User: A lone tyrosine sits among the many aliphatic side chains of a site on subunit F of a bacterial V/A-type H+-transporting ATPase.

This is the target: MKMFLISDNTDTLTGMRLAGIEGIVLHQREEVLERLKQLIEDKDIGIILITELLAEKIRDELKEIRLSTATPIIVEIPDRHGSRRPLDFITGYIRESIGIKI

This is the starting minibinder: SSSDFQKFLKGAIREVKDKMKELNDLDEKKKKGKFSKSDRKKYNALMAQVIAILAKIIFAKKQEEEDDD

In silico complex, binder last:
């Protein structure tokens, strides 16, 4: 099982590559949608990571994809420009998304 | 819902908690204006590692639910 990142910025891509996760930087919603379609057909990819900025541009399409296929799992990466500290945001995301207290 | 899944989950949550502590320490360093280029690289790497662990937890939890059906 592989993960693949779609990012709006190079800093996120660099960080993910250091963690052993390949990805691409895209800026336009049409490019993101075309790449998503290719990734969904890739049987080796179980998880797609996407930055919040790009996810917001394709919210309706993400909803439809999640309803139509069980895999890959699409995980939205939090936007660091939010008003909260990374610790608080990640803890809340875990609680709401998977129901585990940290 | 095996004991192996629960053991994996406990270890993964502990690792996330430890890495989040490091992230908080770096965030405090940033507030004090002492955030170097090296600190930024470490911060980004830790964030990526936490996200990777969380994604694995989500995937494993989904597999557990399908097996229980």
């Amino acid at each position: 099982m592989k993960m693949f990142l779609i990012s709006d910025n190079t800093d996120t891509l660099t960080g993910m590559r250091l963690a052993g996760i390949e990805g691409i930087v895209l800026h336009q919603r049409e490019e993101v949608l075309e790449r998503l379609k290719q990734l969904i057909e890739d049987k080796d990819i179980g998880i797609i990571l996407i930055t919040e900025l790009l996810a917001e541009k394709i919210r309706d399409e993400l909803k439809e994809i999640r309803l139509s296929t069980a895999t890959p799992i699409i995980v939205e990466i939090p936007d660091r420009h939010g008003s909260r500290r990374p610790l608080d945001f990640i803890t809340g995301y875990i609680r709401e998304s998977i129901g585990i207290k940290i | 819902s095996s004991s192996d899944f629960q053991k994996f989950l406990k270890g993964a949550i502990r690792e996330v908690k430890d890495k989040m502590k490091e992230l908080n320490d770096l965030d405090e360093k940033k507030k004090k204006g002492k955030f170097s280029k090296s600190d930024r690289k470490k911060y980004n790497a830790l964030m990526a590692q936490v996200i990777a662990i969380l994604a694995k937890i989500i995937f494993a939890k989904k597999q557990e639910e399908e097996d229980d059906d």

How are swaps in the binder judged?

Advisor: Each step is compared with the incumbent, the best design so far. Structures and outcomes alike come from computed models of the complex, with nothing measured.

User: What does Lys62→His do, in the binder's second helix?

Advisor: The starting design has no reliable placement, so Lys62 has no known partners. The ranking is about level, and the placement remains uncertain. The start stays the incumbent.

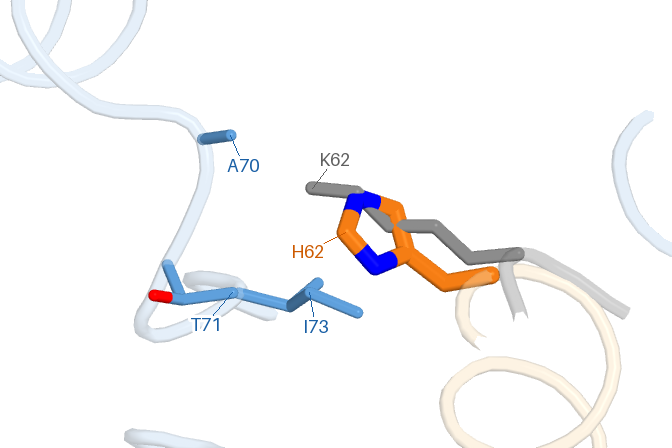
Lys62→His, with the old side chain gray, the new one orange, and target Ala70, Thr71 and Ile73 blue. These views use one predicted model apiece and draw its polar contacts as dashes; the text counts only contacts that most of the models share.

User: And Lys61→Trp with Lys62→Phe?

Advisor: Neither lysine has contacts that can be trusted. The pair ranks worse, and with no dependable pose, the cause is unclear.

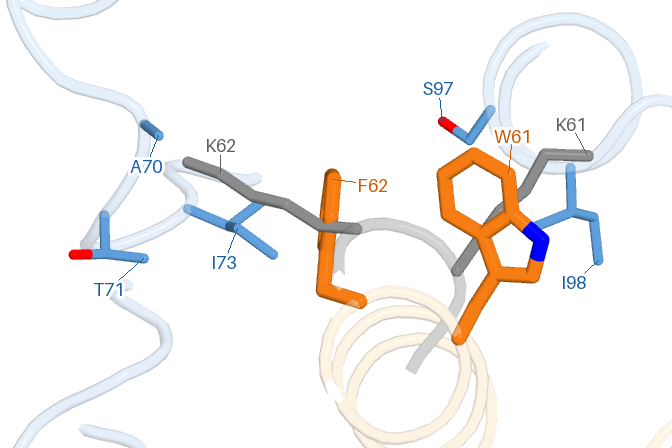
Lys61→Trp and Lys62→Phe, with target Ala70, Ile73, Ser97 and Ile98.

User: What about Ala55→Trp, on the same helix?

Advisor: The alanine's partners are likewise unknown. Tryptophan ranks worse, and its bulk leaves the docking unresolved.

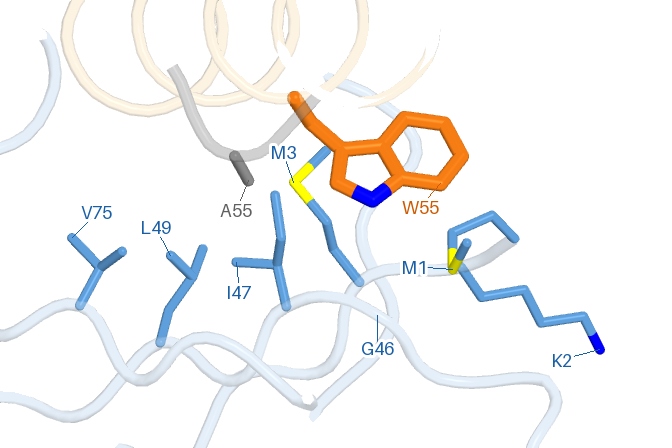
Ala55→Trp, with target Met3, Ile47 and Val75.

User: And Ala52→Ile, a turn earlier?

Advisor: Ala52 also lacks assignable contacts. This design ranks better and becomes the incumbent. It docks confidently, with Ile52 against target Met3, Met16 and Ile21. The larger, branched side chain probably fills a hydrophobic hollow and anchors the helix.

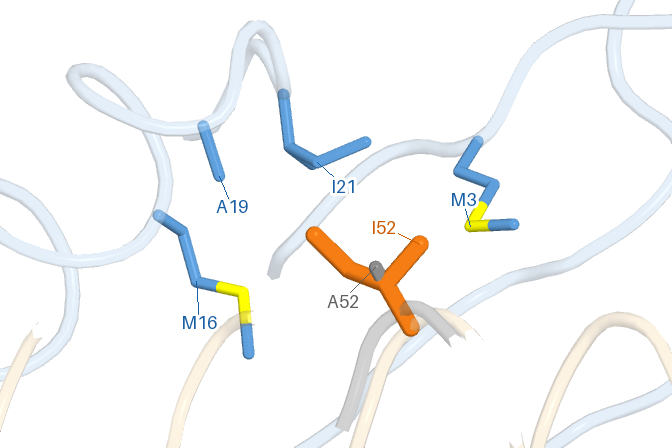
Ala52→Ile, with target Met3, Met16 and Ile21.

User: How does Ala48→Lys fare?

Advisor: Ala48 rests on target Met16. Lysine ranks far worse, and the binder loses its clear placement. A long, charged side chain likely fits poorly where the helix lies close to a nonpolar surface.

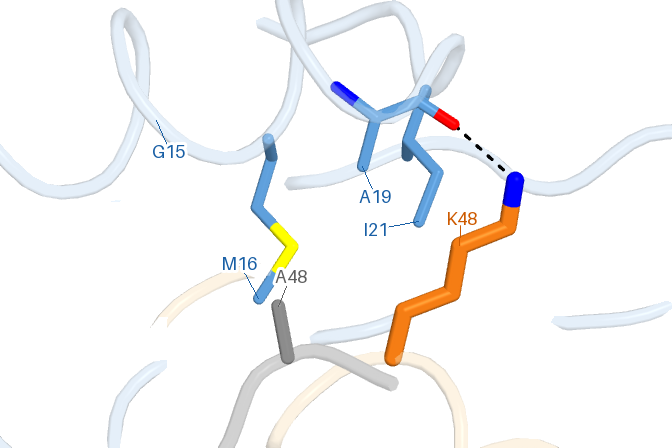
Ala48→Lys, with target Gly15, Met16 and Ala19.

User: What about Ile52→Met with Leu54→Val?

Advisor: Ile52 meets target Met3, Met16 and Ile21, while Leu54 meets target Ile90 and Ile94. Together the swaps rank worse, leaving the pose uncertain. Methionine may be too flexible or valine too short, but their effects cannot be separated.

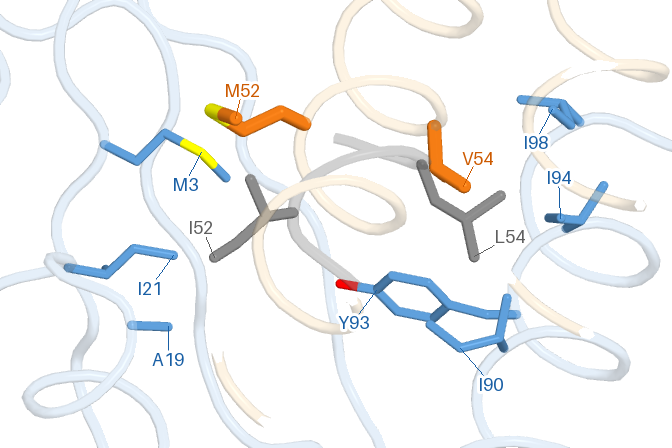
Ile52→Met and Leu54→Val, with target Met3, Ile21, Ile90 and Ile94.

User: And Lys62→Val?

Advisor: In the incumbent, Lys62 lies against target Ala70 and Ile73 and hydrogen-bonds to the Ala70 backbone. Valine ranks worse, with no reliable docking. It may lack the necessary reach, and its side chain cannot form that bond.

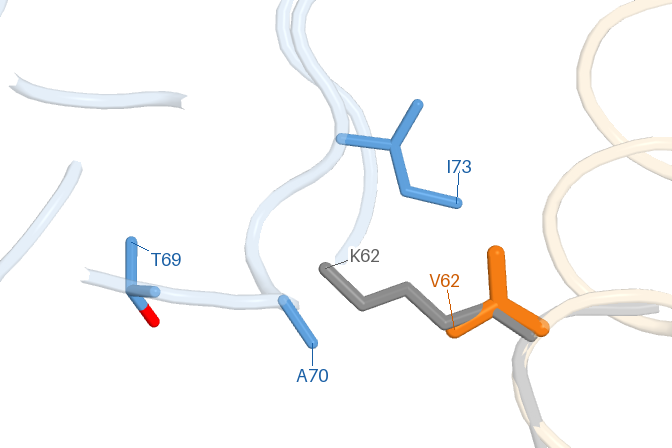
Lys62→Val, with target Thr69, Ala70 and Ile73.

User: What happens with Ile51→Tyr?

Advisor: Ile51 touches target Met16, Ile77, Pro78 and Ile90. The ranking is essentially unchanged, so isoleucine stays. Tyrosine keeps those partners except Ile90. Elsewhere the binder picks up target Gly15, Tyr93 and Ile100, while binder Met20, Asp27 and Ala55 shed contacts, so gains and losses plausibly cancel.

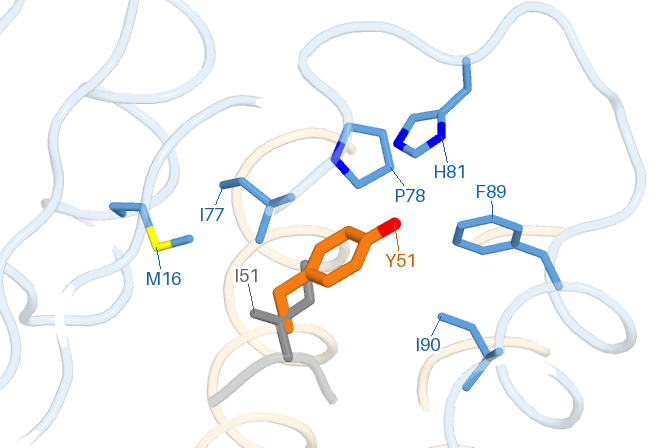
Ile51→Tyr, with target Met16, Ile77, Pro78 and Ile90.

User: And Ile52→Thr?

Advisor: Ile52 sits among target Met3, Met16 and Ile21. Threonine ranks worse, and the pose becomes doubtful. It branches like isoleucine but is smaller and polar, suggesting that this spot needs hydrophobic bulk, which alanine also lacks.

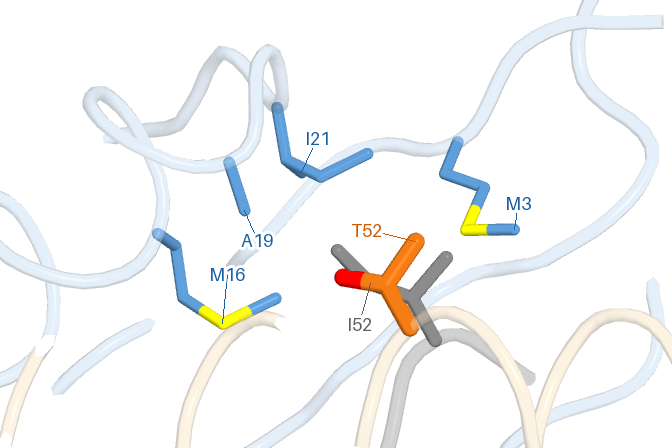
Ile52→Thr, with target Met3, Met16 and Ile21.

User: What about Met20→Leu with Lys62→Leu?

Advisor: Met20, on the first helix, reaches target Leu87, Ile90, Ile94 and Ile102, and Lys62 meets target Ala70 and Ile73. The combination ranks far worse and has no trustworthy placement. Losing methionine's pliable shape, lysine's hydrogen bond or both could be responsible.

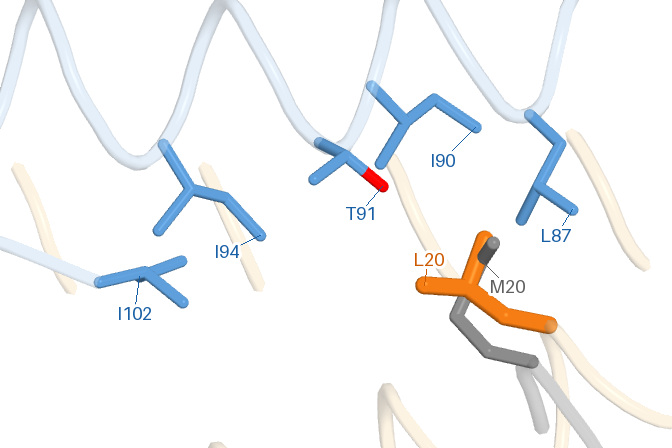
Met20→Leu, with target Leu87, Ile90, Ile94 and Ile102.

User: How about Arg40→Leu?

Advisor: Arg40, early in the second helix, has no consistent partner on the target. The variant ranks worse. Leucine finds no consistent partner either, so the contacts do not explain the result.

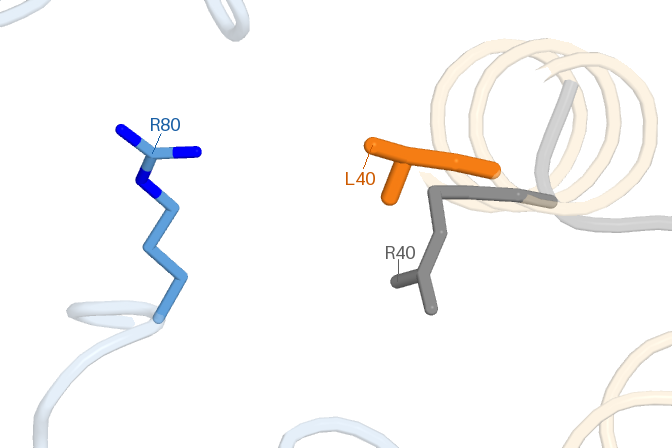
Arg40→Leu, with target Arg80.

User: And Ala55→Ile with Phe59→Met?

Advisor: Ala55 nestles against target Met3 and Ile47, while Phe59 covers target Met1, Gly46, Ile47 and Ile73. A worse ranking follows, along with uncertain docking. Crowding at position 55 and loss of the ring at 59 are both possible causes.

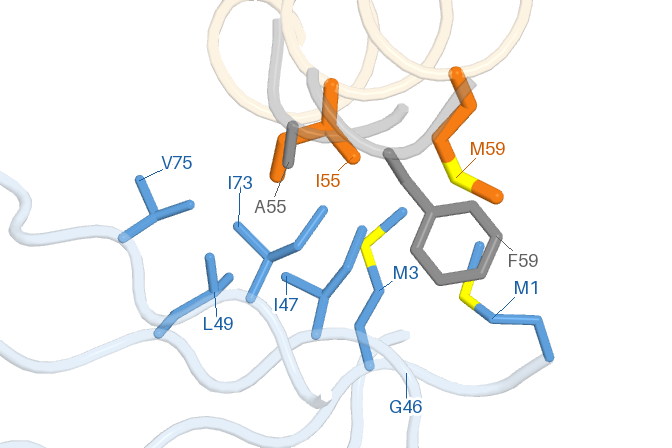
Ala55→Ile and Phe59→Met, with target Met1, Met3, Ile47 and Ile73.

User: What do Met20→Ala and Ile52→Met do together?

Advisor: Met20 contacts the target patch around Ile90, and Ile52 the one around Met16. This design ranks worse and cannot be placed confidently. Alanine probably gives up packing, though Met52 may contribute too, as it appears in another pair that ranks worse.

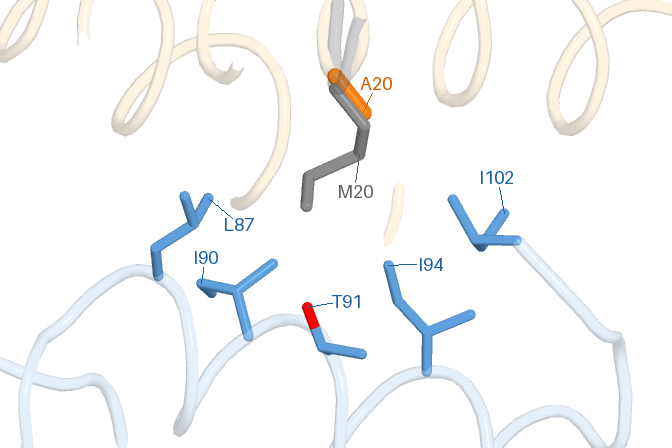
Met20→Ala laid onto the earlier design's pose, with target Leu87, Ile90, Ile94 and Ile102.

User: And Lys56→Asn?

Advisor: Lys56 leans on target Met3. With asparagine the design ranks worse and has no settled pose. Lysine's long carbon chain likely supplies packing that a short amide cannot.

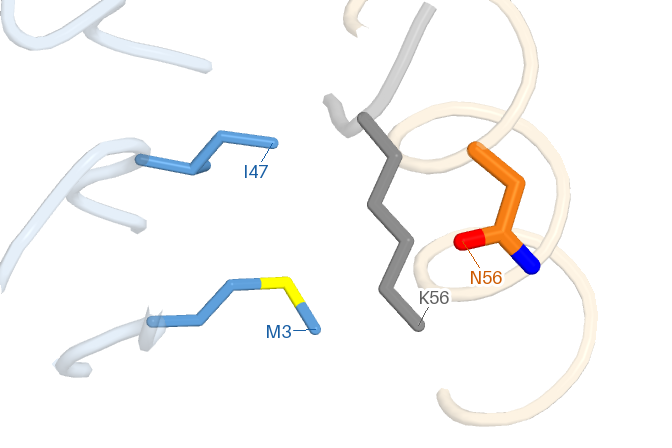
Lys56→Asn, with target Met3 and Ile47.

User: What about Met47→Asp with Phe59→Tyr?

Advisor: Met47 touches target Pro86 and Ile90, and Phe59 touches target Met1, Gly46, Ile47 and Ile73. The pair ranks better, and both swaps enter the incumbent. Asp47 forms a salt bridge with target Arg80, while Tyr59 keeps the old ring's partners.

Binder Ala45, Ala48 and Lys61 gain target Leu18, Gly15 and Ile98 respectively, while binder Met20, Asp27 and Ile51 lose target Ile102, Leu87 and Pro78. The charge pairing is a plausible reason, but neither swap is tested alone.

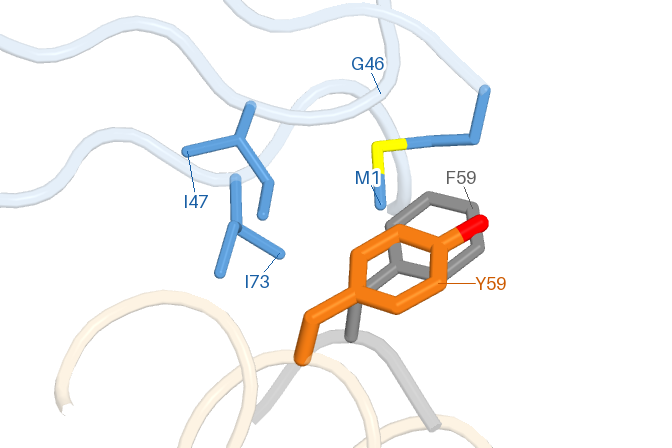
Phe59→Tyr, with target Met1, Gly46, Ile47 and Ile73.

User: And Asn44→Leu?

Advisor: Asn44 only grazes target Asp11 and Gly15. Leucine ranks far better and is carried forward. It presses against target Asp11 and Thr14. Binder Arg40 now forms a salt bridge with that aspartate and binder Lys17 reaches target Leu87, although binder Lys62 leaves target Ala70. Leucine favors helices and offers more nonpolar surface, so it probably seats this end of the helix more firmly.

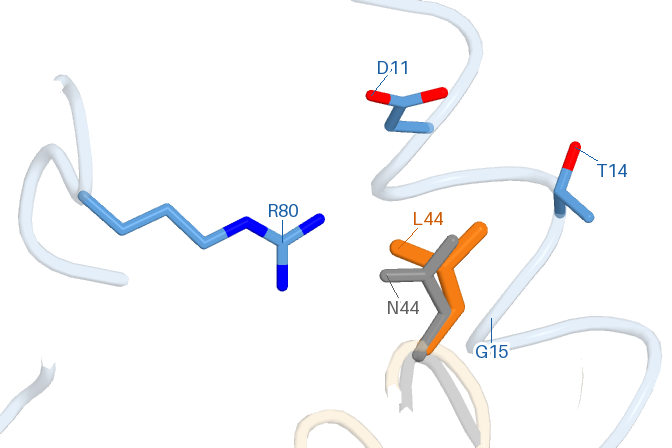
Asn44→Leu, with target Asp11, Thr14 and Gly15.

User: Which design is best overall?

Advisor: The one carrying Asn44→Leu, Met47→Asp, Ala52→Ile and Phe59→Tyr. It ranks far better than the start and has a confidently predicted interface.

Its sequence is: SSSDFQKFLKGAIREVKDKMKELNDLDEKKKKGKFSKSDRKKYLALDAQVIIILAKIIYAKKQEEEDDD

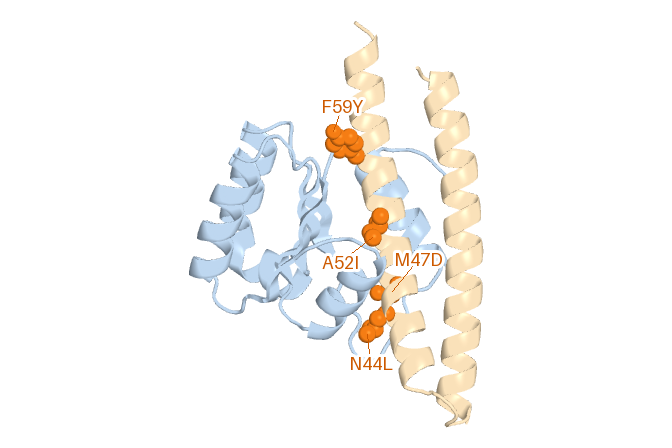
The final complex, with the target pale blue, the binder pale orange and the changed side chains as orange spheres.

User: What does this target want from a binder?

Advisor: The predictions favor a hydrophobic face on the second helix, with charges at its edge. The clearest evidence is for branched, nonpolar Ile52 against target Met3, Met16 and Ile21, and for Leu44 against target Asp11 and Thr14. An acid at binder position 47, facing target Arg80 and Arg85, and tyrosine at 59 are favored as a pair.

Binder Met20 and Leu54 cover the target helix around Ile90, and Ala55 lies against target Ile47, though the case for keeping them rests mostly on combined swaps. Binder position 51 accepts isoleucine or tyrosine. The models favor keeping the binder's Ala48 small and retaining its long Arg40, Lys56 and Lys62. They disfavor lysine at 48, threonine at 52, tryptophan at 55, and simply trading the charges at 40 or 62 for hydrophobic side chains.